# Side chain substitutions in a nanobody designed against a Helicobacter Bro-N protein

The target is a Bro-N domain-containing protein from Helicobacter, possibly just one domain of it: MQLQVFNHKDLGQVRVIGDNENPLFCLRDICEVLEIGNVSDVKNAINREFEGGVDLIYPIQDSLGRTQQATFITEPQLYFVLMRSDKPKAKPFRQWVVNEVLPSC

The binder is a nanobody (VHH), which starts as: QVQLQESGGGLVQAGGSLRLSCAASGSTASLIVFGWYRQAPGKQREFVAISVRHQTLVAGSVKGRFTISRDNAKNTVYLQMNSLEPEDTAVYYCNVMTVWDKYWGQGTQVTVSA

Here is the predicted structure of the unmutated complex.
Amino acid sequence: MQLQVFNHKDLGQVRVIGDNENPLFCLRDICEVLEIGNVSDVKNAINREFEGGVDLIYPIQDSLGRTQQATFITEPQLYFVLMRSDKPKAKPFRQWVVNEVLPSC
Amino acid sequence: QVQLQESGGGLVQAGGSLRLSCAASGSTASLIVFGWYRQAPGKQREFVAISVRHQTLVAGSVKGRFTISRDNAKNTVYLQMNSLEPEDTAVYYCNVMTVWDKYWGQGTQVTVSA
Repeated sequence: MQLQVFNHKDLGQVRVIGDNENPLFCLRDICEVLEIGNVSDVKNAINREFEGGVDLIYPIQDSLGRTQQATFITEPQLYFVLMRSDKPKAKPFRQWVVNEVLPSC
Repeated sequence: QVQLQESGGGLVQAGGSLRLSCAASGSTASLIVFGWYRQAPGKQREFVAISVRHQTLVAGSVKGRFTISRDNAKNTVYLQMNSLEPEDTAVYYCNVMTVWDKYWGQGTQVTVSA
């Protein structure tokens, strides 16, 4: 899978692997954009609602070049999070994902 | 602006099936997600299923019994509900998300009798 990094001046960074048909989004990056402090709460919400839950873990490099293990979520799981969110950045984030991120994968 | 019309609810005996439909009209070019939620009396609304392009996500409590599908030409989403139980009794709401807004339908009652 090819890692792609998308940067937005106001929203920050989102790391994506896979392709347009089957994109996977770094969960920590999504939580950073939405200003959700507890990544585990979001992961638990997904796991609580769905059998199988969230278990896609891939090595990526952080901004300092260190290798980190990161949880990735699918597009349906991303929109599950966004549909439930009243965070101010949820709307501009989904606009960015649909109009710029996904077309570039 | 999107308008939603649910249909297909009703009374059914336990073990039976129903198929719900939700047709979206208006400014539908920017639809991303169709979803179904439900709310039993005195309870909080709960997630049932969503359809995102060619992928779906279904709540664990109904997995294997409920299936979501969509017809993009008609801007319509369906919820096939099989092996219904009295605990499935609720108002079922269609929900859509566009790049701009989220919209809710008026709901359709599903009642499952023992």

The site is largely helical. The target's Pro76, Tyr79, Phe80 and Met83, together with its Phe50, form a hydrophobic patch. Around it lie a polar loop at Asn20 to Asn22, the acidic Glu49, Glu51 and Glu75, and a helical stretch carrying Lys91, Arg94, Gln95 and Val98. Numbering runs sequentially along each chain, without an antibody scheme.

All structures and binding effects described here are computed, and none is measured. Each trial substitutes binder residues in the template, meaning the best design so far, and is compared with it.

## Trial 1: p.Leu57Val

With p.Leu57Val in CDR2, the binder is predicted to bind about as well as before. The shorter valine still touches the target's Phe50 and Pro76 but no longer reaches its Gln77, which suggests that this contact is dispensable. The starting design remains the template.

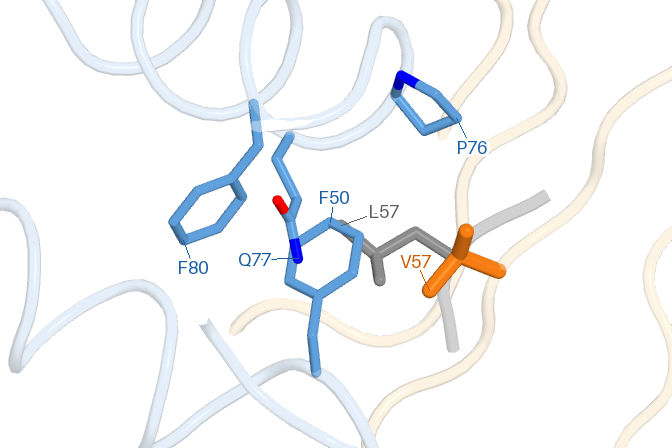
The binder's p.Leu57Val (old side chain gray, new one orange) is shown with target Phe50, Pro76, Gln77 and Phe80 in blue. Throughout, dashed lines are the polar contacts of just the one model drawn; the description keeps to bonds found in a majority of the models.

## Trial 2: p.Leu57Ile and p.Trp100Gly

Combining p.Leu57Ile with p.Trp100Gly in CDR3 makes the modelled interface deteriorate. Isoleucine keeps the same target partners as valine did. Glycine gives up tryptophan's packing against target Gln95 and the backbone hydrogen bond to target Arg94, while binder Gly60 loses its bond to target Glu49. A more flexible CDR3 may be the cost, although neither substitution is tested alone. Both are dropped.

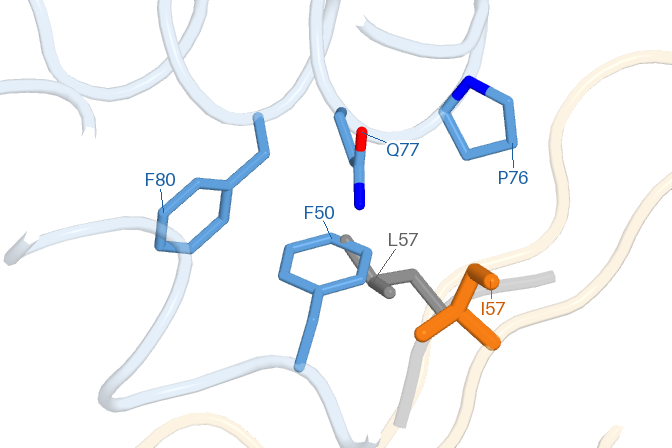
The p.Leu57Ile substitution appears beside target Phe50, Pro76, Gln77 and Phe80.

## Trial 3: p.Asn95Met and p.Val99Tyr

The CDR3 pair p.Asn95Met and p.Val99Tyr comes out behind in the prediction. Methionine meets target Met83, as asparagine did. Tyrosine stays against target Val98 but lacks valine's backbone hydrogen bond to target Gln95. Nearby, binder Met97 loses contact with target Leu82, so the extra bulk may displace the loop. Binder Asp101 gains a salt bridge to target Lys91, but the pair is not kept.

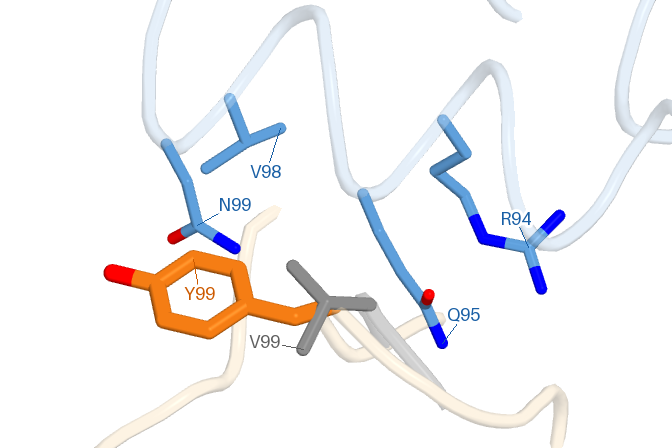
This view shows p.Val99Tyr with target Arg94, Gln95, Val98 and Asn99.

## Trial 4: p.Val52Ser and p.Arg53Asp

After p.Val52Ser and p.Arg53Asp in CDR2, the binder is far less likely to bind, by the model. No reliable placement on the target emerges, so only the old contacts can guide us. Binder Val52 sits against target Glu75, Pro76 and Tyr79, while binder Arg53 forms a salt bridge with Glu75 and hydrogen bonds to the backbone and side chain of target Asn20. Serine offers less hydrophobic surface, and aspartate would put a negative charge beside Glu75. Either could hurt, and the template is unchanged.

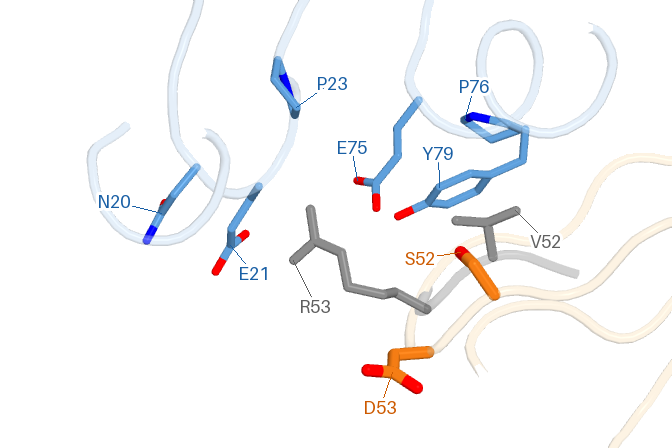
The p.Val52Ser and p.Arg53Asp substitutions are drawn with target Asn20, Glu21, Glu75, Pro76 and Tyr79.

## Trial 5: p.Ile32Leu and p.Leu57Arg

The predicted effect of p.Ile32Leu in CDR1 together with p.Leu57Arg is neutral. Leucine at 32 keeps target Val98 and lets go of target Tyr79. Arginine at 57 still lies against the target's Phe50 and Pro76, presumably using the hydrocarbon part of its side chain, and forms no salt bridge. Neither is adopted.

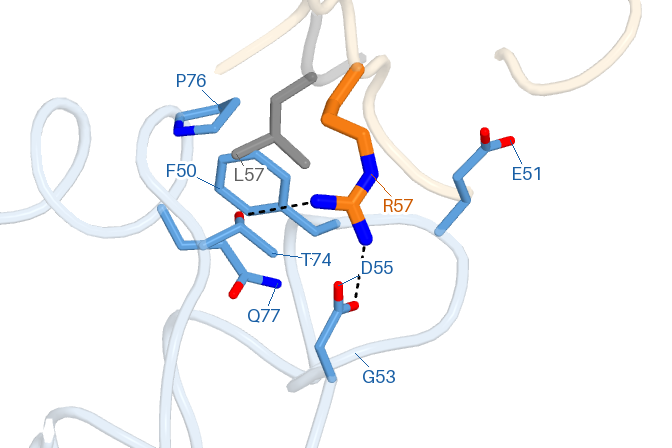
Here p.Leu57Arg is seen among target Phe50, Glu51, Asp55, Pro76 and Gln77.

## Trial 6: p.Arg53Gly

On its own, p.Arg53Gly is predicted to bind much worse, and it is discarded. The model again cannot settle on a convincing complex. Glycine has no side chain to reach target Asn20 or Glu75, and it may also loosen the loop. Losing the arginine is thus enough for a large setback even with binder Val52 intact.

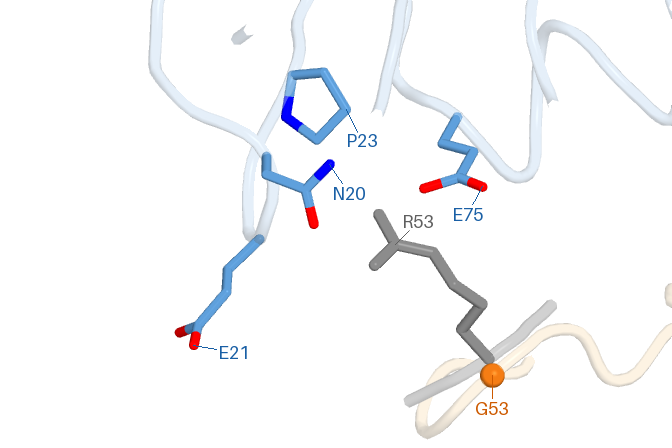
The site of p.Arg53Gly is shown with target Asn20, Glu21, Pro23 and Glu75.

## Trial 7: p.Leu57Pro

With p.Leu57Pro, the modelled interface improves. Proline touches the target's Phe50 and Pro76, just as valine did, so its own contacts do not explain the gain. There are new hydrogen bonds nearby, however: the backbone of binder Val58 pairs with that of target Glu51, and the backbone of binder Phe47 bonds to target Glu49. The segment may simply sit better against this edge of the site. This design becomes the template.

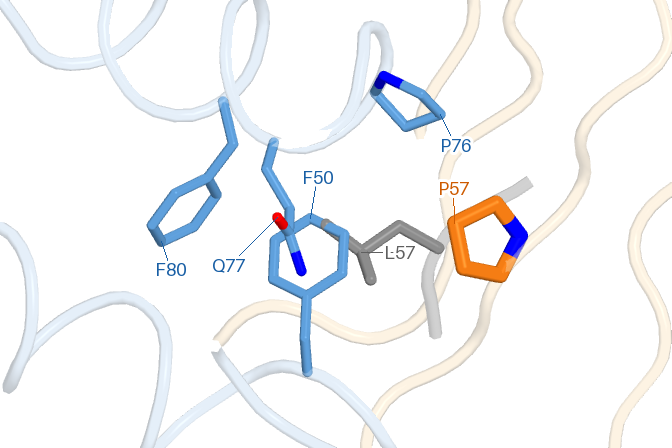
The p.Leu57Pro substitution is pictured with target Phe50, Pro76, Gln77 and Phe80.

## Trial 8: p.Val33Thr and p.Pro57Val

Pairing p.Val33Thr in CDR1 with p.Pro57Val leaves the prediction about level. Threonine, similar in shape to valine but more polar, keeps target Tyr79 and loses target Met83, which binder Trp104 now touches. Valine at 57 has the same partners as proline, and the new backbone bonds from the previous trial persist, so they apparently do not require proline. The template stays as it is.

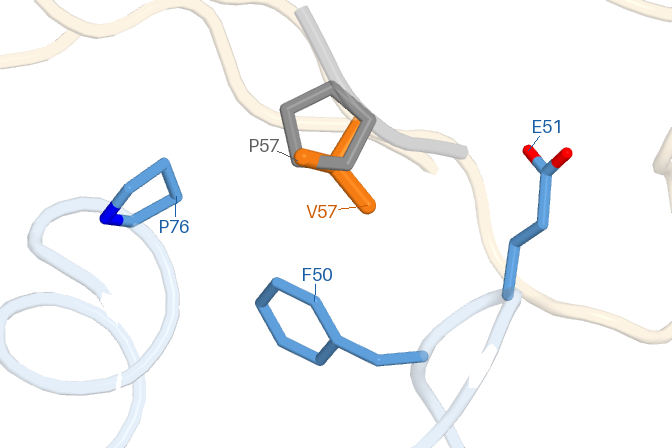
A close-up shows p.Pro57Val near target Phe50, Glu51 and Pro76.

## Trial 9: p.Pro57Gly and p.Trp100Ser

The variant with p.Pro57Gly and p.Trp100Ser is about as likely to bind as the template, by the model. Glycine only grazes the target's Phe50 and Pro76. Serine loses tryptophan's packing against target Lys91 and Gln95 but, unlike the earlier glycine at 100, retains backbone hydrogen bonds to both Lys91 and Arg94. The backbone at 100 may therefore matter more than the aromatic ring. Neither substitution is carried forward.

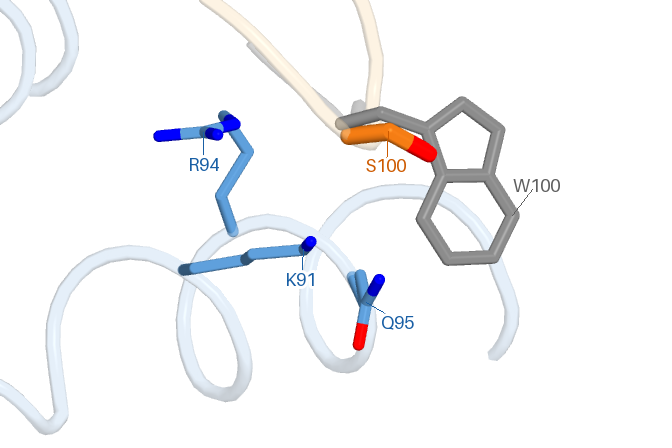
Target Lys91, Arg94 and Gln95 are drawn around p.Trp100Ser.

## Trial 10: p.Ile32Leu

Taken alone, p.Ile32Leu makes no appreciable difference to predicted binding. Leucine again keeps target Val98 and loses target Tyr79, so that contact with the ring seems to add little. The template retains isoleucine.

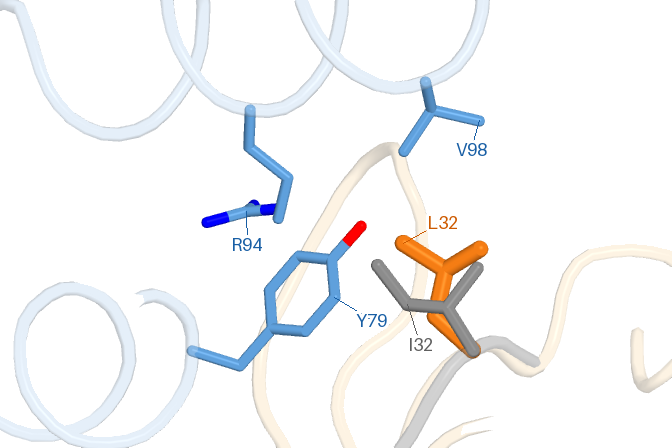
The p.Ile32Leu substitution is shown beside target Tyr79, Arg94 and Val98.

## Trial 11: p.Val33Ala and p.Trp100Asp

Together, p.Val33Ala and p.Trp100Asp come out ahead in the prediction. Alanine withdraws from target Met83 and only brushes target Tyr79. Aspartate trades tryptophan's packing for a hydrogen bond to target Gln95, keeping the backbone bond to Arg94 but not the one to Lys91. An acidic residue plausibly suits these basic neighbours, though no salt bridge appears. The gain cannot be assigned to either substitution, and both enter the template.

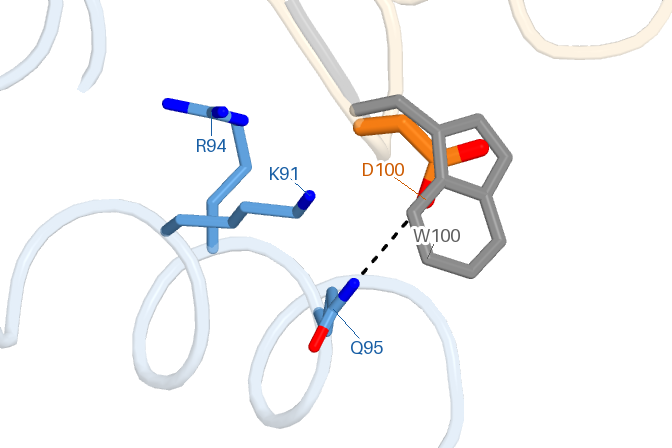
This view places p.Trp100Asp among target Lys91, Arg94 and Gln95.

## Trial 12: p.Ile32Leu and p.Val52Leu

When p.Ile32Leu comes with p.Val52Leu, the predicted effect is strongly negative. Leucine at 32 loses target Tyr79 and Arg94. Leucine at 52 keeps target Pro76 and Tyr79 but loses Glu75, and the adjacent binder Arg53 no longer hydrogen bonds to target Asn20. Since p.Ile32Leu was neutral on the previous template, position 52 is the likelier cause, perhaps because a different shape there shifts the arginine. The pair is dropped.

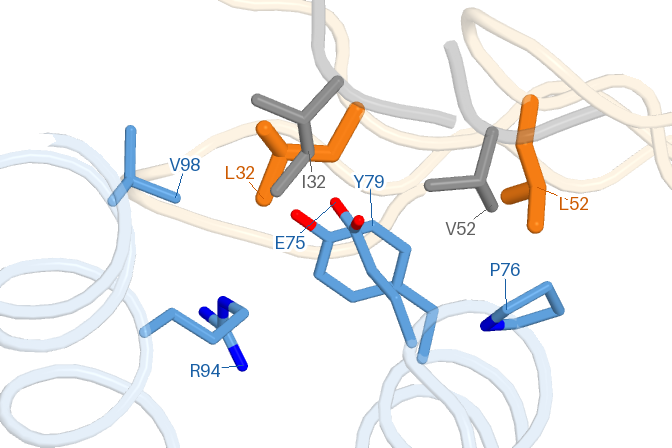
Both p.Ile32Leu and p.Val52Leu appear with target Glu75, Pro76, Tyr79, Arg94 and Val98.

## Trial 13: p.Ile50Phe and p.Val99Leu

A binder carrying p.Ile50Phe in CDR2 and p.Val99Leu is predicted to bind better. In the template, binder Ile50 touches only the target's Phe50. The new phenylalanine instead lies against target Pro76, Tyr79 and Phe80, a natural setting for an aromatic ring. Leucine at 99 stays against target Gln95 and Val98 and adds a backbone hydrogen bond to Gln95, which tyrosine lacked. Either or both could supply the gain, and they form the new template.

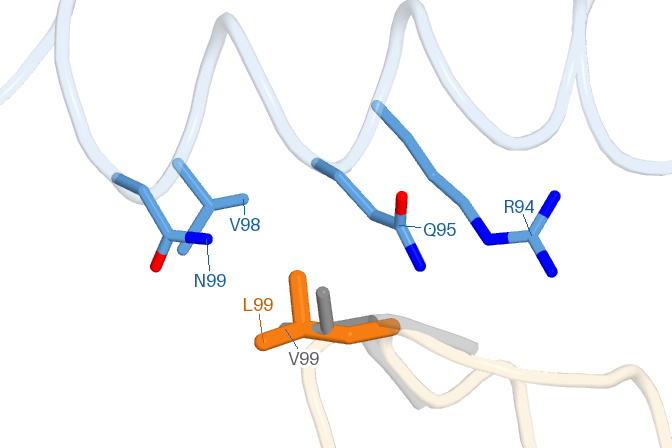
The p.Val99Leu substitution is drawn with target Arg94, Gln95, Val98 and Asn99.

## Trial 14: p.Val52Thr and p.Arg53Lys

With p.Val52Thr and p.Arg53Lys, the modelled interface deteriorates sharply. Threonine keeps target Pro76 and Tyr79 but loses Glu75, and lysine makes no lasting contact with the target at all. Binder His54 also loses its hydrogen bond to the backbone of target Glu21. Both substitutions look conservative, yet together they undo much of this loop's polar network. The template is kept.

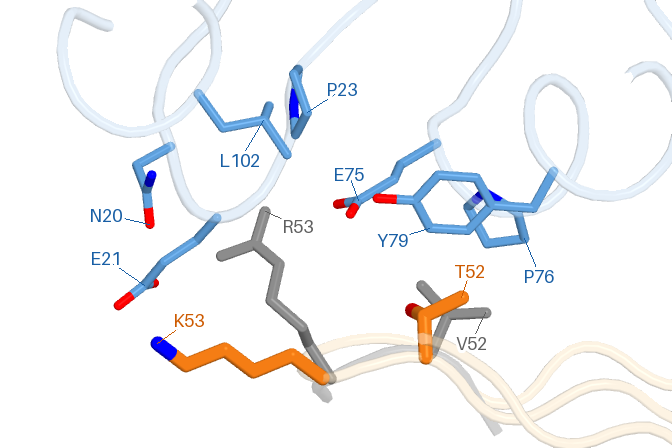
Target Asn20, Glu21, Glu75, Pro76 and Tyr79 are shown around p.Val52Thr and p.Arg53Lys.

## Trial 15: p.Ala29Ser and p.Ile32Leu

In CDR1, p.Ala29Ser and p.Ile32Leu come out even with the template in the prediction. Position 29 has no persistent target contact as either alanine or serine. This time leucine at 32 preserves isoleucine's contacts with target Tyr79, Arg94 and Val98, which fits the lack of change. Neither is retained.

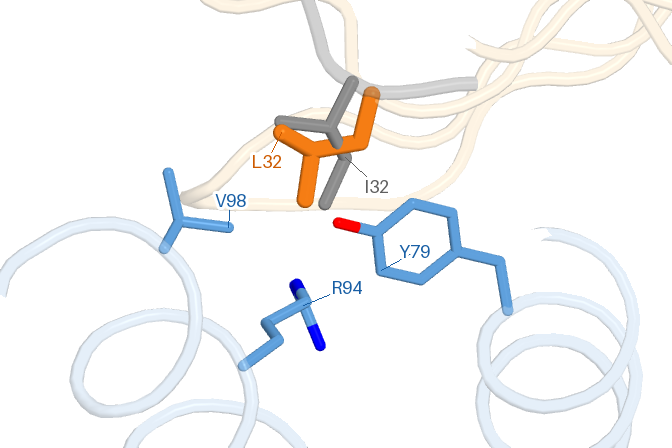
Here p.Ile32Leu is pictured with target Tyr79, Arg94 and Val98.

## Trial 16: p.Arg53Lys

By itself, p.Arg53Lys falls far behind in the prediction. Lysine does form the salt bridge with target Glu75, but the hydrogen bonds to target Asn20 are gone, and binder Ile32 and Ala33 lose contacts too. Positive charge alone appears insufficient. Arginine's broad guanidinium group can bond to several partners at once, which lysine's amine does not achieve here. Arginine stays.

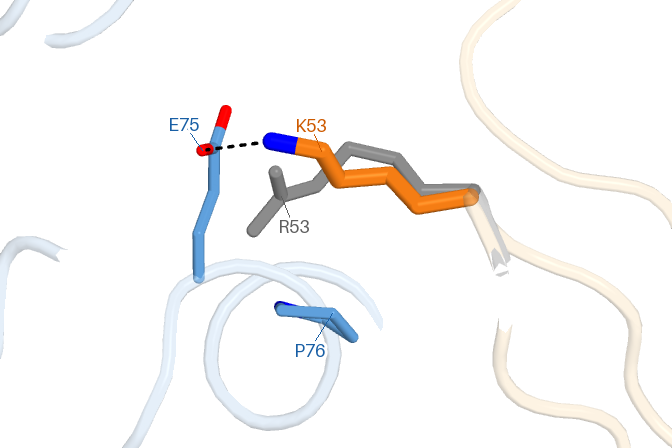
The p.Arg53Lys substitution is shown with target Glu75 and Pro76, with the old binder superimposed on the new pose.

## Trial 17: p.Pro57Ala and p.Asn95Val

The combination of p.Pro57Ala and p.Asn95Val is less likely to bind, by the model. Alanine leaves target Pro76 and lies against the target's Glu49, Phe50 and Phe80, while valine meets target Met83 more fully than asparagine did. Binder Phe47 loses its backbone bond to Glu49, and CDR1 loses contacts, suggesting that the binder shifts. Both trials that make position 95 hydrophobic fare worse, but neither isolates it. This pair is dropped.

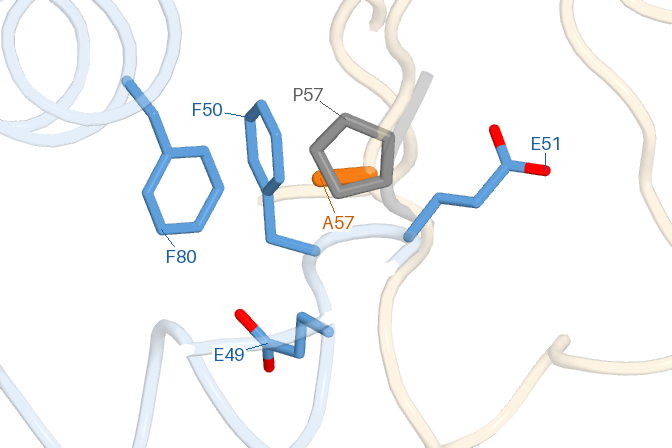
Target Glu49, Phe50, Glu51 and Phe80 are drawn with p.Pro57Ala, with the old binder overlaid on the new pose.

## The final design

The best design overall is the one from trial 13, carrying p.Val33Ala, p.Ile50Phe, p.Leu57Pro, p.Val99Leu and p.Trp100Asp. It is predicted to bind far better than the starting design, and its interface is modelled with confidence.

Final sequence: QVQLQESGGGLVQAGGSLRLSCAASGSTASLIAFGWYRQAPGKQREFVAFSVRHQTPVAGSVKGRFTISRDNAKNTVYLQMNSLEPEDTAVYYCNVMTLDDKYWGQGTQVTVSA

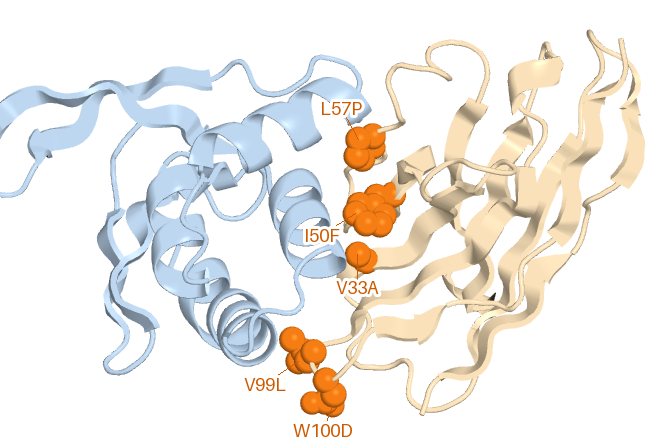
The whole final complex is shown with the target in pale blue, the binder in pale orange and the side chains that differ from the start as orange spheres.

## What this target wants from a binder

Above all, the predictions favor arginine at binder position 53, linking target Glu75 and Asn20, with valine beside it at 52. Every trial that alters either is a large predicted setback, so avoid even conservative swaps there. The evidence is direct for Arg53, whereas Val52 is only ever changed alongside another residue.

Over the target's hydrophobic patch, the best model places an aromatic ring at binder position 50, supported by the binder's Phe47 and Met97, which are never varied. Proline is favored over leucine at binder position 57, although valine and glycine match it in paired trials. Binder position 32 accepts isoleucine or leucine, and 33 can be as small as alanine.

Against target Lys91 to Val98, the predictions favor a CDR3 that keeps its backbone hydrogen bonds, with an aliphatic residue such as leucine at binder position 99 and a small polar one such as aspartate at 100. Be wary of tyrosine at 99, glycine at 100 and hydrophobic residues at binder position 95. These preferences are more tentative, because each comes from substitutions made in pairs.